Loop variants of a nanobody against the centipede toxin Er1a

The starting design was a 124-residue nanobody that had no well-defined position on its target, U-scoloptoxin(16)-Er1a from the centipede Ethmostigmus rubripes. All structures and effects on binding described here were computed, and none was measured.

Target sequence: AEGVKKAGQHKDAELCLGSDGLGHRLDEFWYNDDMCQRFLCFKDDEGIMYEQIANCPIAIAEGDCTLKPGTKGHYPDCCPAVECPPEDQKKRKFKRKCFLVNILTTLLTKLVKNLKKNQQ

Starting nanobody: QVQLVESGGGLVQAGGSLRLSCAASGFVSTIINMAWFRRAPGKEREFVAAIRLVTGRTFYTDSVKGRFTISRDHAKNTVSLQMNSLRPEDTAVYYCAASLIYLEVTKEELYDYWGQGTRVTVSA

The predicted pose of the binder on its target:
């Protein structure tokens, strides 16, 4: 319902059968750029495989704000965004791209830590 | 990016109850675990309770088992902590946390997003 469901059974026990009908390795992202979605398979404490589907948040522009389409590329860059007039905008919107790269690096690091620390 | 906002804190007498809520917004479909941690005055932040959103499985630190219940509301992307039979030692700032990967729920360093915290004071 909210972006996670049981994955289908793949013939290769090391692979997750994605909703695209293809086998994917656990803990590796794949994308549907037409729908701006990111996918990830993971295994829970009991060995059951799940597919997480990350979707863009619902974005609604209010007041003086406008809804801008996303840029070409992978989730989340392709998601639409709300842009508002700067009311004090001294905050650097350009630095947010660097911040997103740091977030992706952090997620990768946590994935490695998770593999080392989780004992089933 | 995910934003978490806690609410429901306050002052209550020992033996009383409070219900904390944590509302998530932004890229909420990426969240896999949600948890509550707390920091009592002069102490380090400690794990209280967690829920795995995919299975509904819940986890609690020993001192709150049987008194606290964590639950989720799918429709509102909200996780709640019902705190019953409160004791003065439950006094703390309570923080909501969310994780984007499947991980050990008790380890605070593995959570990606945190709320600002809501204060709970339990008077004798």
């Amino acid at each position: 319902a909210e972006g996670v469901k049981k994955a289908g059974q793949h013939k290769d026990a090391e692979l997750c059968l994605g909703s695209d009908g293809l086998g994917h390795r656990l803990d590796e992202f794949w994308y549907n750029d037409d729908m701006c979605q990111r996918f990830l398979c993971f295994k829970d404490d009991e060995g059951i495989m799940y597919e997480q589907i990350a979707n863009c948040p619902i974005a609604i522009a209010e007041g003086d704000c406008t809804l801008k389409p996303g840029t070409k590329g992978h989730y989340p860059d392709c998601c639409p965004a709300v842009e508002c007039p700067p009311e004090d905008q001294k905050k650097r919107k350009f630095k947010r791209k660097c911040f997103l790269v740091n977030i992706l690096t952090t997620l990768l690091t946590k994935l490695v830590k998770n593999l080392k620390k989780n004992q089933q | 990016q995910v934003q978490l906002v806690e609410s429901g804190g306050g002052l209550v007498q020992a033996g009383g109850s409070l219900r904390l809520s944590c509302a998530a917004s932004g890229f909420v479909s990426t969240i896999i675990n949600m948890a509550w941690f707390r920091r009592a005055p002069g102490k380090e932040r400690e794990f209280v309770a967690a829920i795995r959103l995919v299975t509904g499985r819940t986890f609690y630190t020993d001192s709150v088992k049987g008194r606290f219940t964590i639950s989720r509301d799918h429709a509102k992307n909200t996780v709640s902590l019902q705190m019953n039979s409160l004791r003065p030692e439950d006094t703390a700032v309570y923080y909501c946390a969310a994780s984007l990967i499947y991980l050990e729920v008790t380890k605070e360093e593995l959570y990606d997003y945190w709320g600002q915290g809501t204060r709970v004071t339990v008077s004798a």

Residues are numbered sequentially along each chain, without an antibody numbering scheme. Mutations always refer to the nanobody, and each variant was built on and compared with the template, the best design up to that point.

R52Y in CDR2 and E104Y in CDR3 came out behind in the prediction. Both exchanged a charged side chain for tyrosine. Neither the start nor the variant was placed reliably on the target, so no contact could explain the difference.

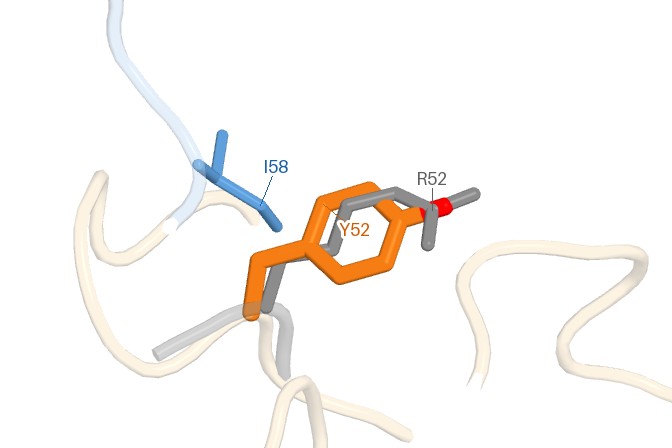
R52Y near target I58, with the old binder laid onto the new pose, the old side chain gray, the new one orange and target residues blue. The close-ups each come from a single predicted structure, whose polar contacts are dashed; the text counts only contacts that most of the models share.

With F27W and S29I in CDR1 and I101E in CDR3, computed binding went down. CDR1 became bulkier and CDR3 gained an acid, but the nanobody still had no settled orientation.

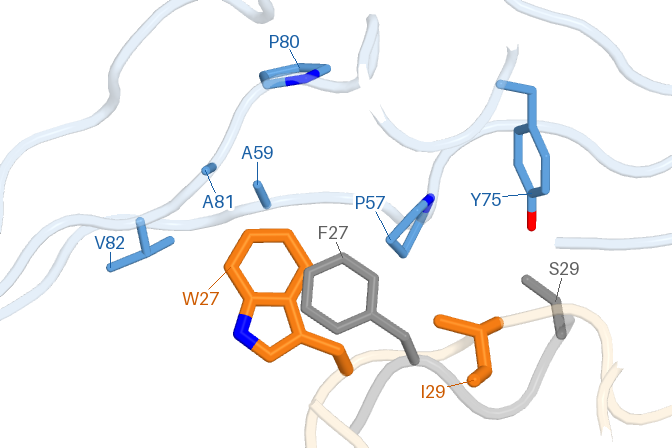
F27W and S29I near target P57, Y75 and P80, with the old binder overlaid on the new pose.

S29H, R57N and L100Y, one in each loop, were predicted to diminish binding. They added rings to CDR1 and CDR3 and took a positive charge from CDR2. The complex remained too uncertain to interpret.

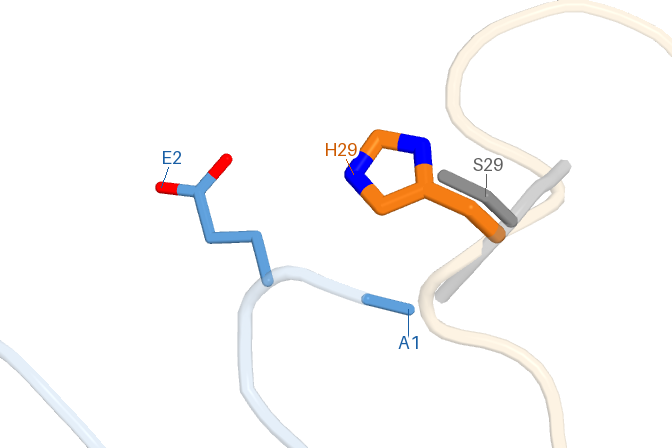
S29H near target A1 and E2, with the old binder overlaid on the new pose.

The combination of G26F, I101T and Y111Q was predicted to be harmful. A flexible CDR1 glycine became aromatic and CDR3 became more polar, again without a dependable docking. The start remained the template.

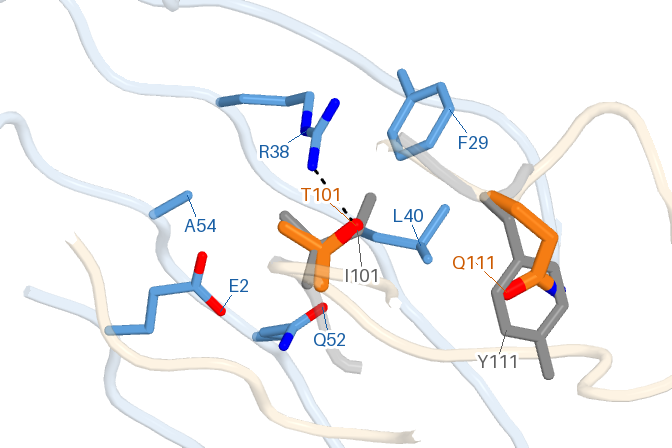
I101T and Y111Q with target F29, R38 and L40, the old binder overlaid on the new pose.

I31L in CDR1, with L100E and I101R in CDR3, came out ahead in the prediction and became the template. The nanobody now took up a defined position. Its E100 formed a salt bridge with R38 on a target strand, while its R101 lay against target F29 and hydrogen-bonded to the backbone of target D27. Binder L31 only grazed target A1 and Q52. The CDR3 pair probably mattered most, since it replaced aliphatic side chains with groups able to make directional polar contacts, although no variant separated the three mutations.

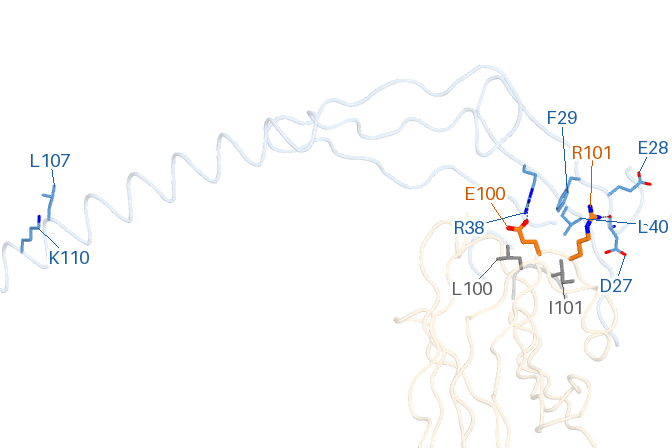
L100E and I101R beside target D27, F29, R38 and L40.

The modelled interface improved with V54I and T55K in CDR2 and S99Q in CDR3, and all three were carried forward. Binder T55 had scarcely reached target D44, whereas the longer lysine formed salt bridges with target D44 and E46 and a hydrogen bond to target Y50. Binder I54 kept the valine's contacts with target V4 and Y50 but lost target F42. Position 99 had no persistent partner before or after, and binder Y102 stopped packing against target K43. A positive charge beside the target's acidic loop seemed the likeliest source of the gain.

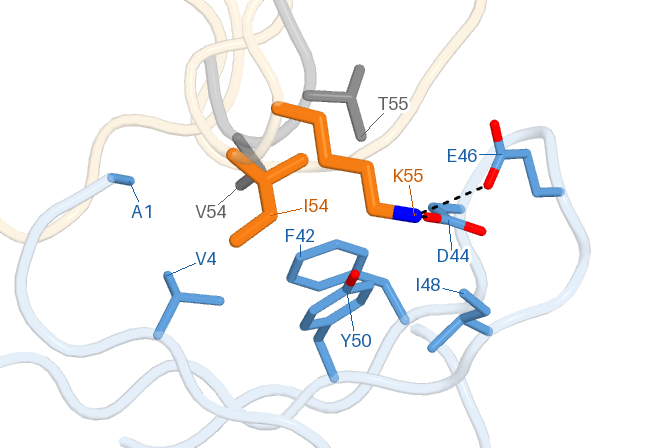
V54I and T55K beside target V4, D44, E46 and Y50.

F27W, T30D and I54W sent computed binding sharply down. Binder W27 occupied the same patch as the phenylalanine, made of target P57, Y75, P76 and C79. Binder D30 gained a salt bridge to target R38 and a hydrogen bond to Y75, but lost the threonine's backbone hydrogen bond to target Q52, while binder W54 extended to target D44. Elsewhere, binder I32 came off target Q52, and binder K55 and Y102 lost their hydrogen bonds to target Y50 and the D45 backbone, respectively. The larger rings may have displaced their neighbours, at a cost the new contacts did not repay.

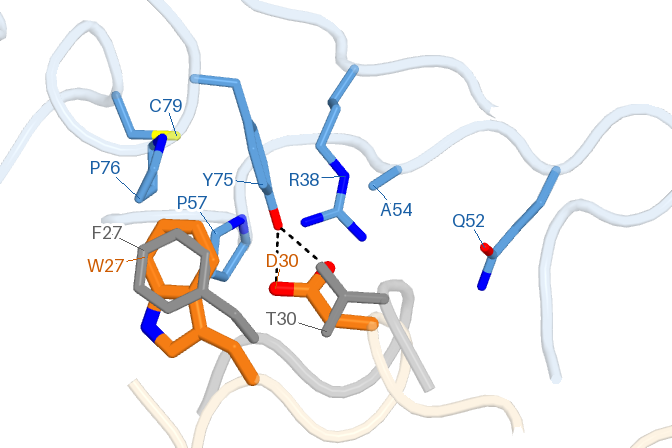
F27W and T30D beside target R38, Q52, P57 and Y75.

I32N together with Y102N was predicted to be very harmful. In the template, binder I32 rested on target F42 and Q52, and binder Y102 covered target F42, D44 and D45, hydrogen-bonding to both the backbone and side chain of that last aspartate. The variant no longer docked in a defined way. Small polar amides were presumably poor replacements for the nonpolar surfaces that both loops had brought against target F42.

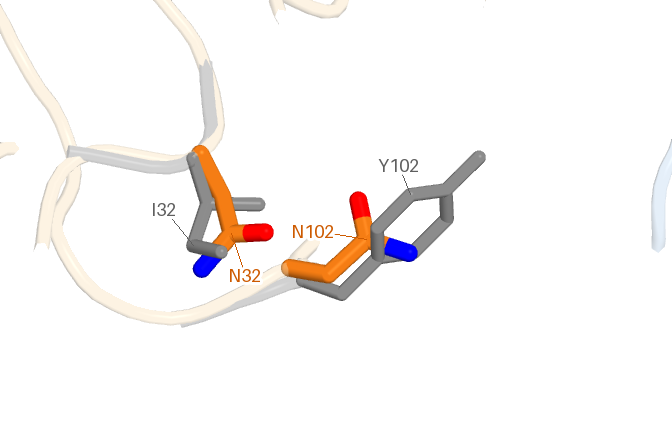
I32N and Y102N, with the old binder overlaid on the new pose and no target residue near enough to draw.

The variant carrying T30A, R101I and L103G fell behind in the prediction. Binder A30 retained the backbone hydrogen bond to target Q52 but gave up the threonine's packing against target R38 and Y75. Binder I101 touched target D27 and F29, yet its side chain could not donate the arginine's hydrogen bond. Position 103 had no steady contact either way. Binder I32 also left target Q52, and binder Y102 lost a hydrogen bond to target D45 while picking up K43. Several modest losses seem to have added up.

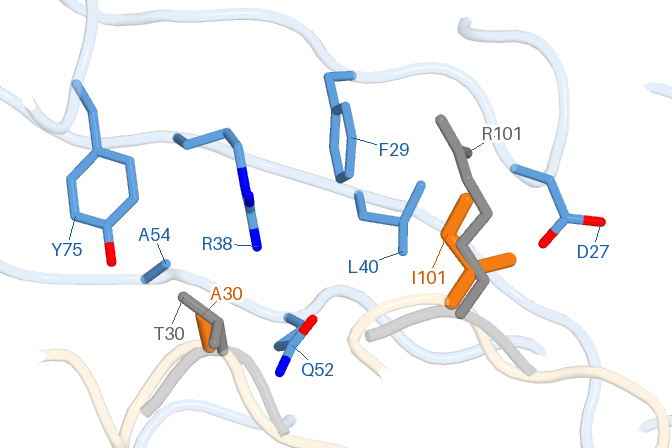
T30A and R101I beside target D27, F29, R38 and Y75.

With T30H, K55Y and Y102M, the modelled interface deteriorated badly, and the nanobody could not be placed reliably. Each loop had lost a contacting residue: the threonine against target R38 and Y75, the lysine paired with target D44 and E46, and the tyrosine bonded to target D45. The latter two mutations removed a charge and a hydroxyl from beside the same acidic loop, which may explain the size of the drop.

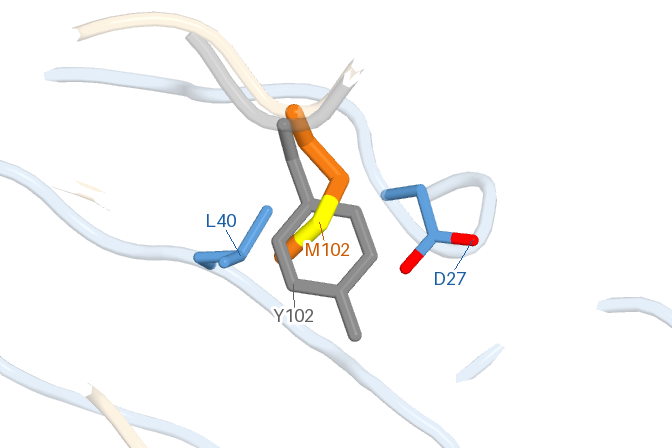
Y102M near target D27 and L40, with the old binder overlaid on the new pose.

T30S, K55G and E104S were predicted to diminish binding greatly, leaving no trustworthy pose. Binder E104 had had no stable partner, so the more plausible causes were the loss of the lysine's salt bridges and of the threonine's methyl group beside target R38 and Y75.

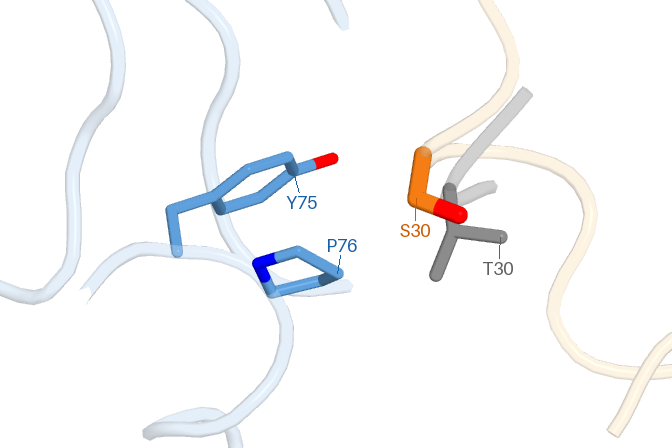
T30S near target Y75 and P76, with the old binder overlaid on the new pose.

F27I, I32S and F59L came out far behind in the prediction, and the orientation became uncertain. Binder F59 had only brushed target D45, but the CDR1 residues had been well packed, F27 against the target's proline-rich patch and I32 against target F42 and Q52. Shrinking both probably took too much hydrophobic surface from the loop.

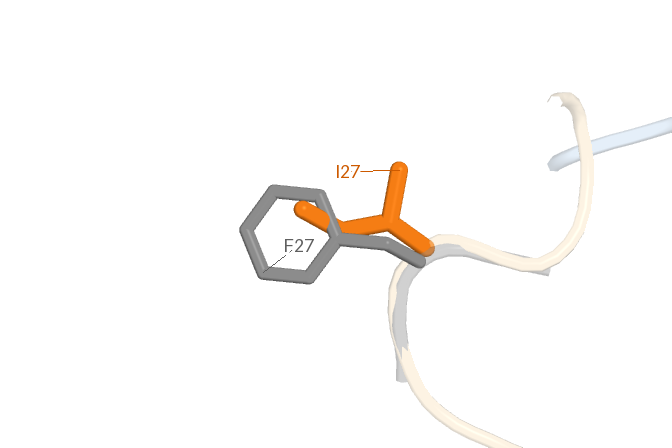
F27I, with the old binder overlaid on the new pose and no target residue near enough to draw.

T30V and I32F, both in CDR1, were predicted to boost binding, and this variant became the template. Binder F32 kept the isoleucine's contacts with target F42 and Q52 and also reached target A1 and L40, as a broad ring lying across a strand surface could. Binder V30 held only target Y75, without the threonine's contacts to R38 and Q52. The loop also engaged the target's N-terminus: binder S29 packed against target E2, and main-chain hydrogen bonds joined that pair and linked binder L31 to target A1. These gains apparently outweighed binder I54 slipping off target V4 and Y50.

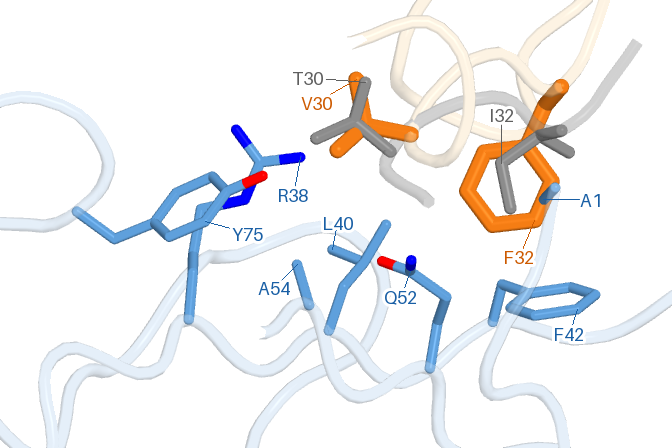
T30V and I32F beside target A1, L40, F42, Q52 and Y75.

Computed binding went down with K55G and L103T. Glycine abolished the salt bridges to target D44 and E46, and threonine lost the contact that binder L103 made with target D27 in this template. Binder I54 shifted from target F42 to V4, and binder Y102 lost its hydrogen bond to target D45. The result was consistent with a useful role for the lysine, though this time the complex stayed defined without it.

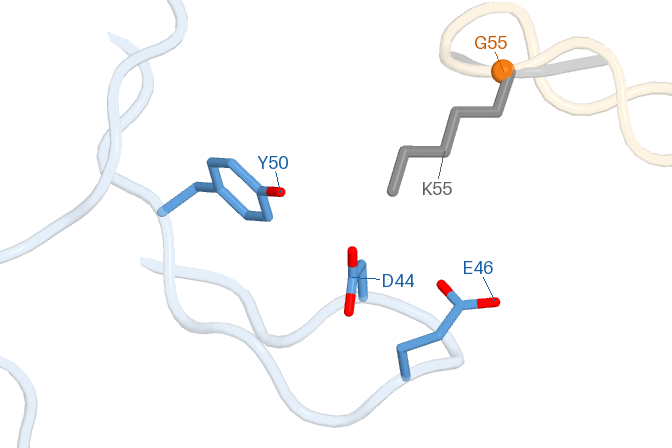
K55G beside target D44, E46 and Y50.

V30T with E104N was predicted to be harmless but of no clear benefit, so the template stayed. The restored threonine packed against target R38 as well as Y75, and position 104 still made no lasting contact. Binder R101 gained target L40 while binder E100 lost target F29. Valine and threonine, similar in shape, looked interchangeable here, which suggested that I32F had supplied most of the earlier gain.

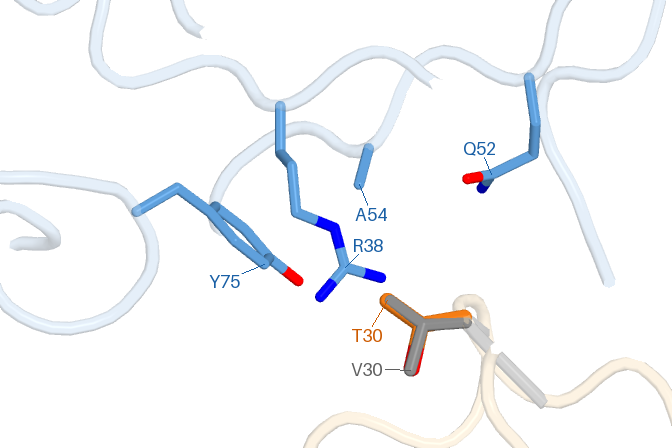
V30T beside target R38, Q52, A54 and Y75.

The modelled interface deteriorated severely with F32V and R52H, and no clear pose remained. Valine was probably too short to span target A1, L40, F42 and Q52 as the ring had. Binder R52 had formed a salt bridge with target D45, which a shorter, mostly neutral histidine would struggle to keep. Either loss could have dominated.

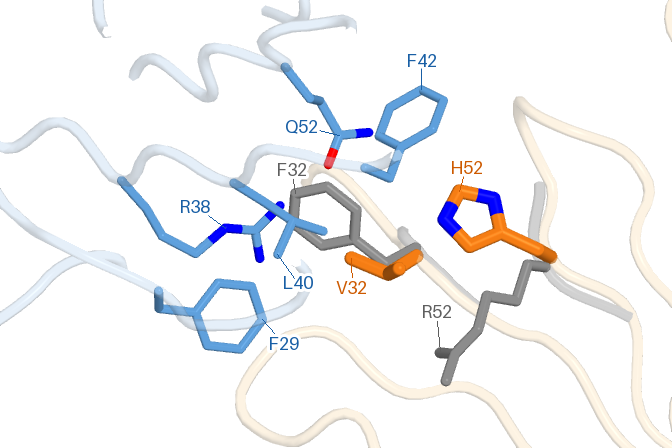
F32V and R52H with target L40, F42 and Q52, the old binder overlaid on the new pose.

F27Y, F32Y and L53I lowered computed binding by a large margin. Both tyrosines kept the phenylalanines' packing partners, and binder Y32 added a hydrogen bond to target Q52. Position 53 stayed at the fringe of target A1. Binder K76 gained a salt bridge to target E2, while binder L103 left target D27. These contacts did not explain so large a drop, although partly burying the new hydroxyls might have been costly.

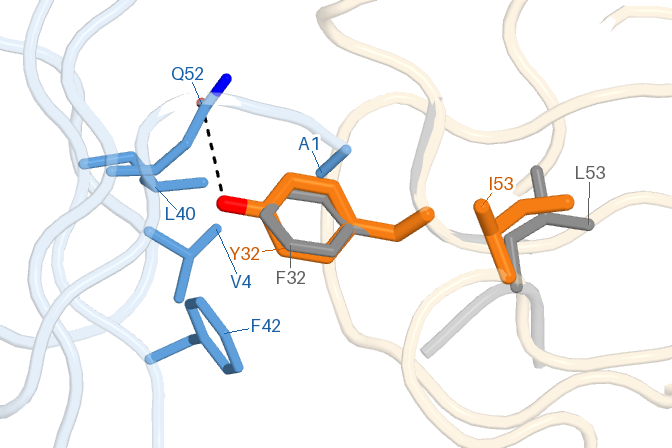
F32Y and L53I beside target A1, L40, F42 and Q52.

F27Y, S29Y and R52Y were predicted to be strongly harmful, and the nanobody lost its defined seat. Binder S29 had lain close against target E2, where a large ring may have disrupted the backbone pairing. The variant also removed an arginine partner of target D45 and added a hydroxyl to the ring that had faced the target's prolines, so the blame could not be apportioned.

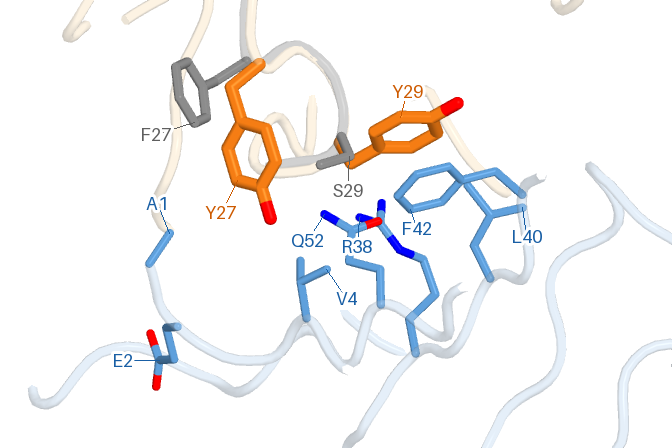
F27Y and S29Y with target A1, E2, L40 and F42, the old binder overlaid on the new pose.

V30S and R57K came out behind in the prediction. Where binder V30 had packed against target Y75, serine made only glancing contacts with target R38, Q52, A54 and Y75. Binder K57 preserved the salt bridge to target D45 but lacked the arginine's packing there, and binder E100 lost target F29. With the charge conserved, reduced packing was the most plausible explanation.

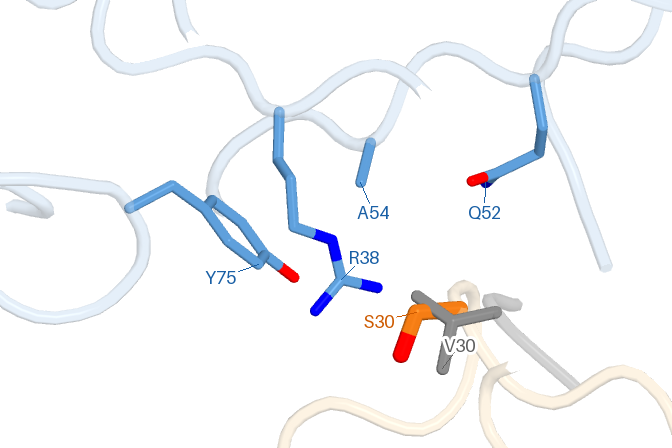
V30S beside target R38, Q52, A54 and Y75.

The best design overall was the template established by T30V and I32F, which also carried I31L, V54I, T55K, S99Q, L100E and I101R. It came out far ahead of the start in the prediction, although its interface was modelled with only moderate confidence.

Final nanobody: QVQLVESGGGLVQAGGSLRLSCAASGFVSVLFNMAWFRRAPGKEREFVAAIRLIKGRTFYTDSVKGRFTISRDHAKNTVSLQMNSLRPEDTAVYYCAAQERYLEVTKEELYDYWGQGTRVTVSA

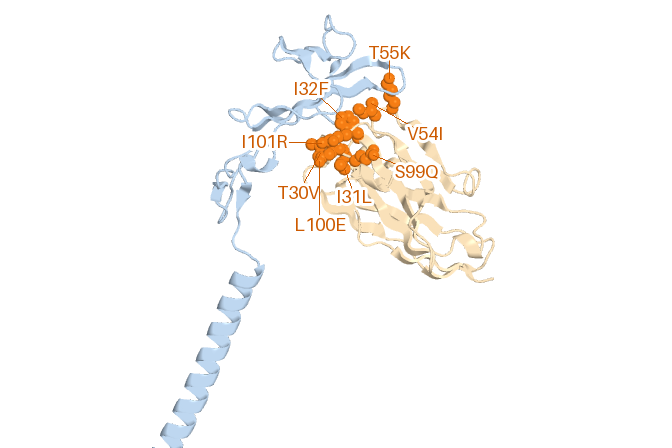
The whole final complex, with the target pale blue, the binder pale orange and side chains that differ from the start as orange spheres.

The predictions favored a binder that met this target with a hydrophobic CDR1, a basic CDR2 and a CDR3 combining charge with packing. Because mutations always came in groups, the preference at any one position is an inference. In CDR1, the favored residues were phenylalanine at 27 against target P57, Y75, P76 and C79, and phenylalanine at 32 across target L40, F42 and Q52. Between them lay a compact, branched valine or threonine at 30 against target Y75, and a small serine at 29, where the loop paired with the target's N-terminus.

The target's acidic loop, D44 to E46, was best matched by binder R52, K55 and R57, with binder Y102 spanning target F42 and that loop. Binder E100 complemented target R38, and binder R101 lay on target F29. The combinations that the predictions disfavored included those that shrank the residues at 30 or 32, put tyrosine in place of the CDR1 phenylalanines, added bulk at 27, 29 or 54, replaced the tyrosine at 102, or stripped positive charge from CDR2.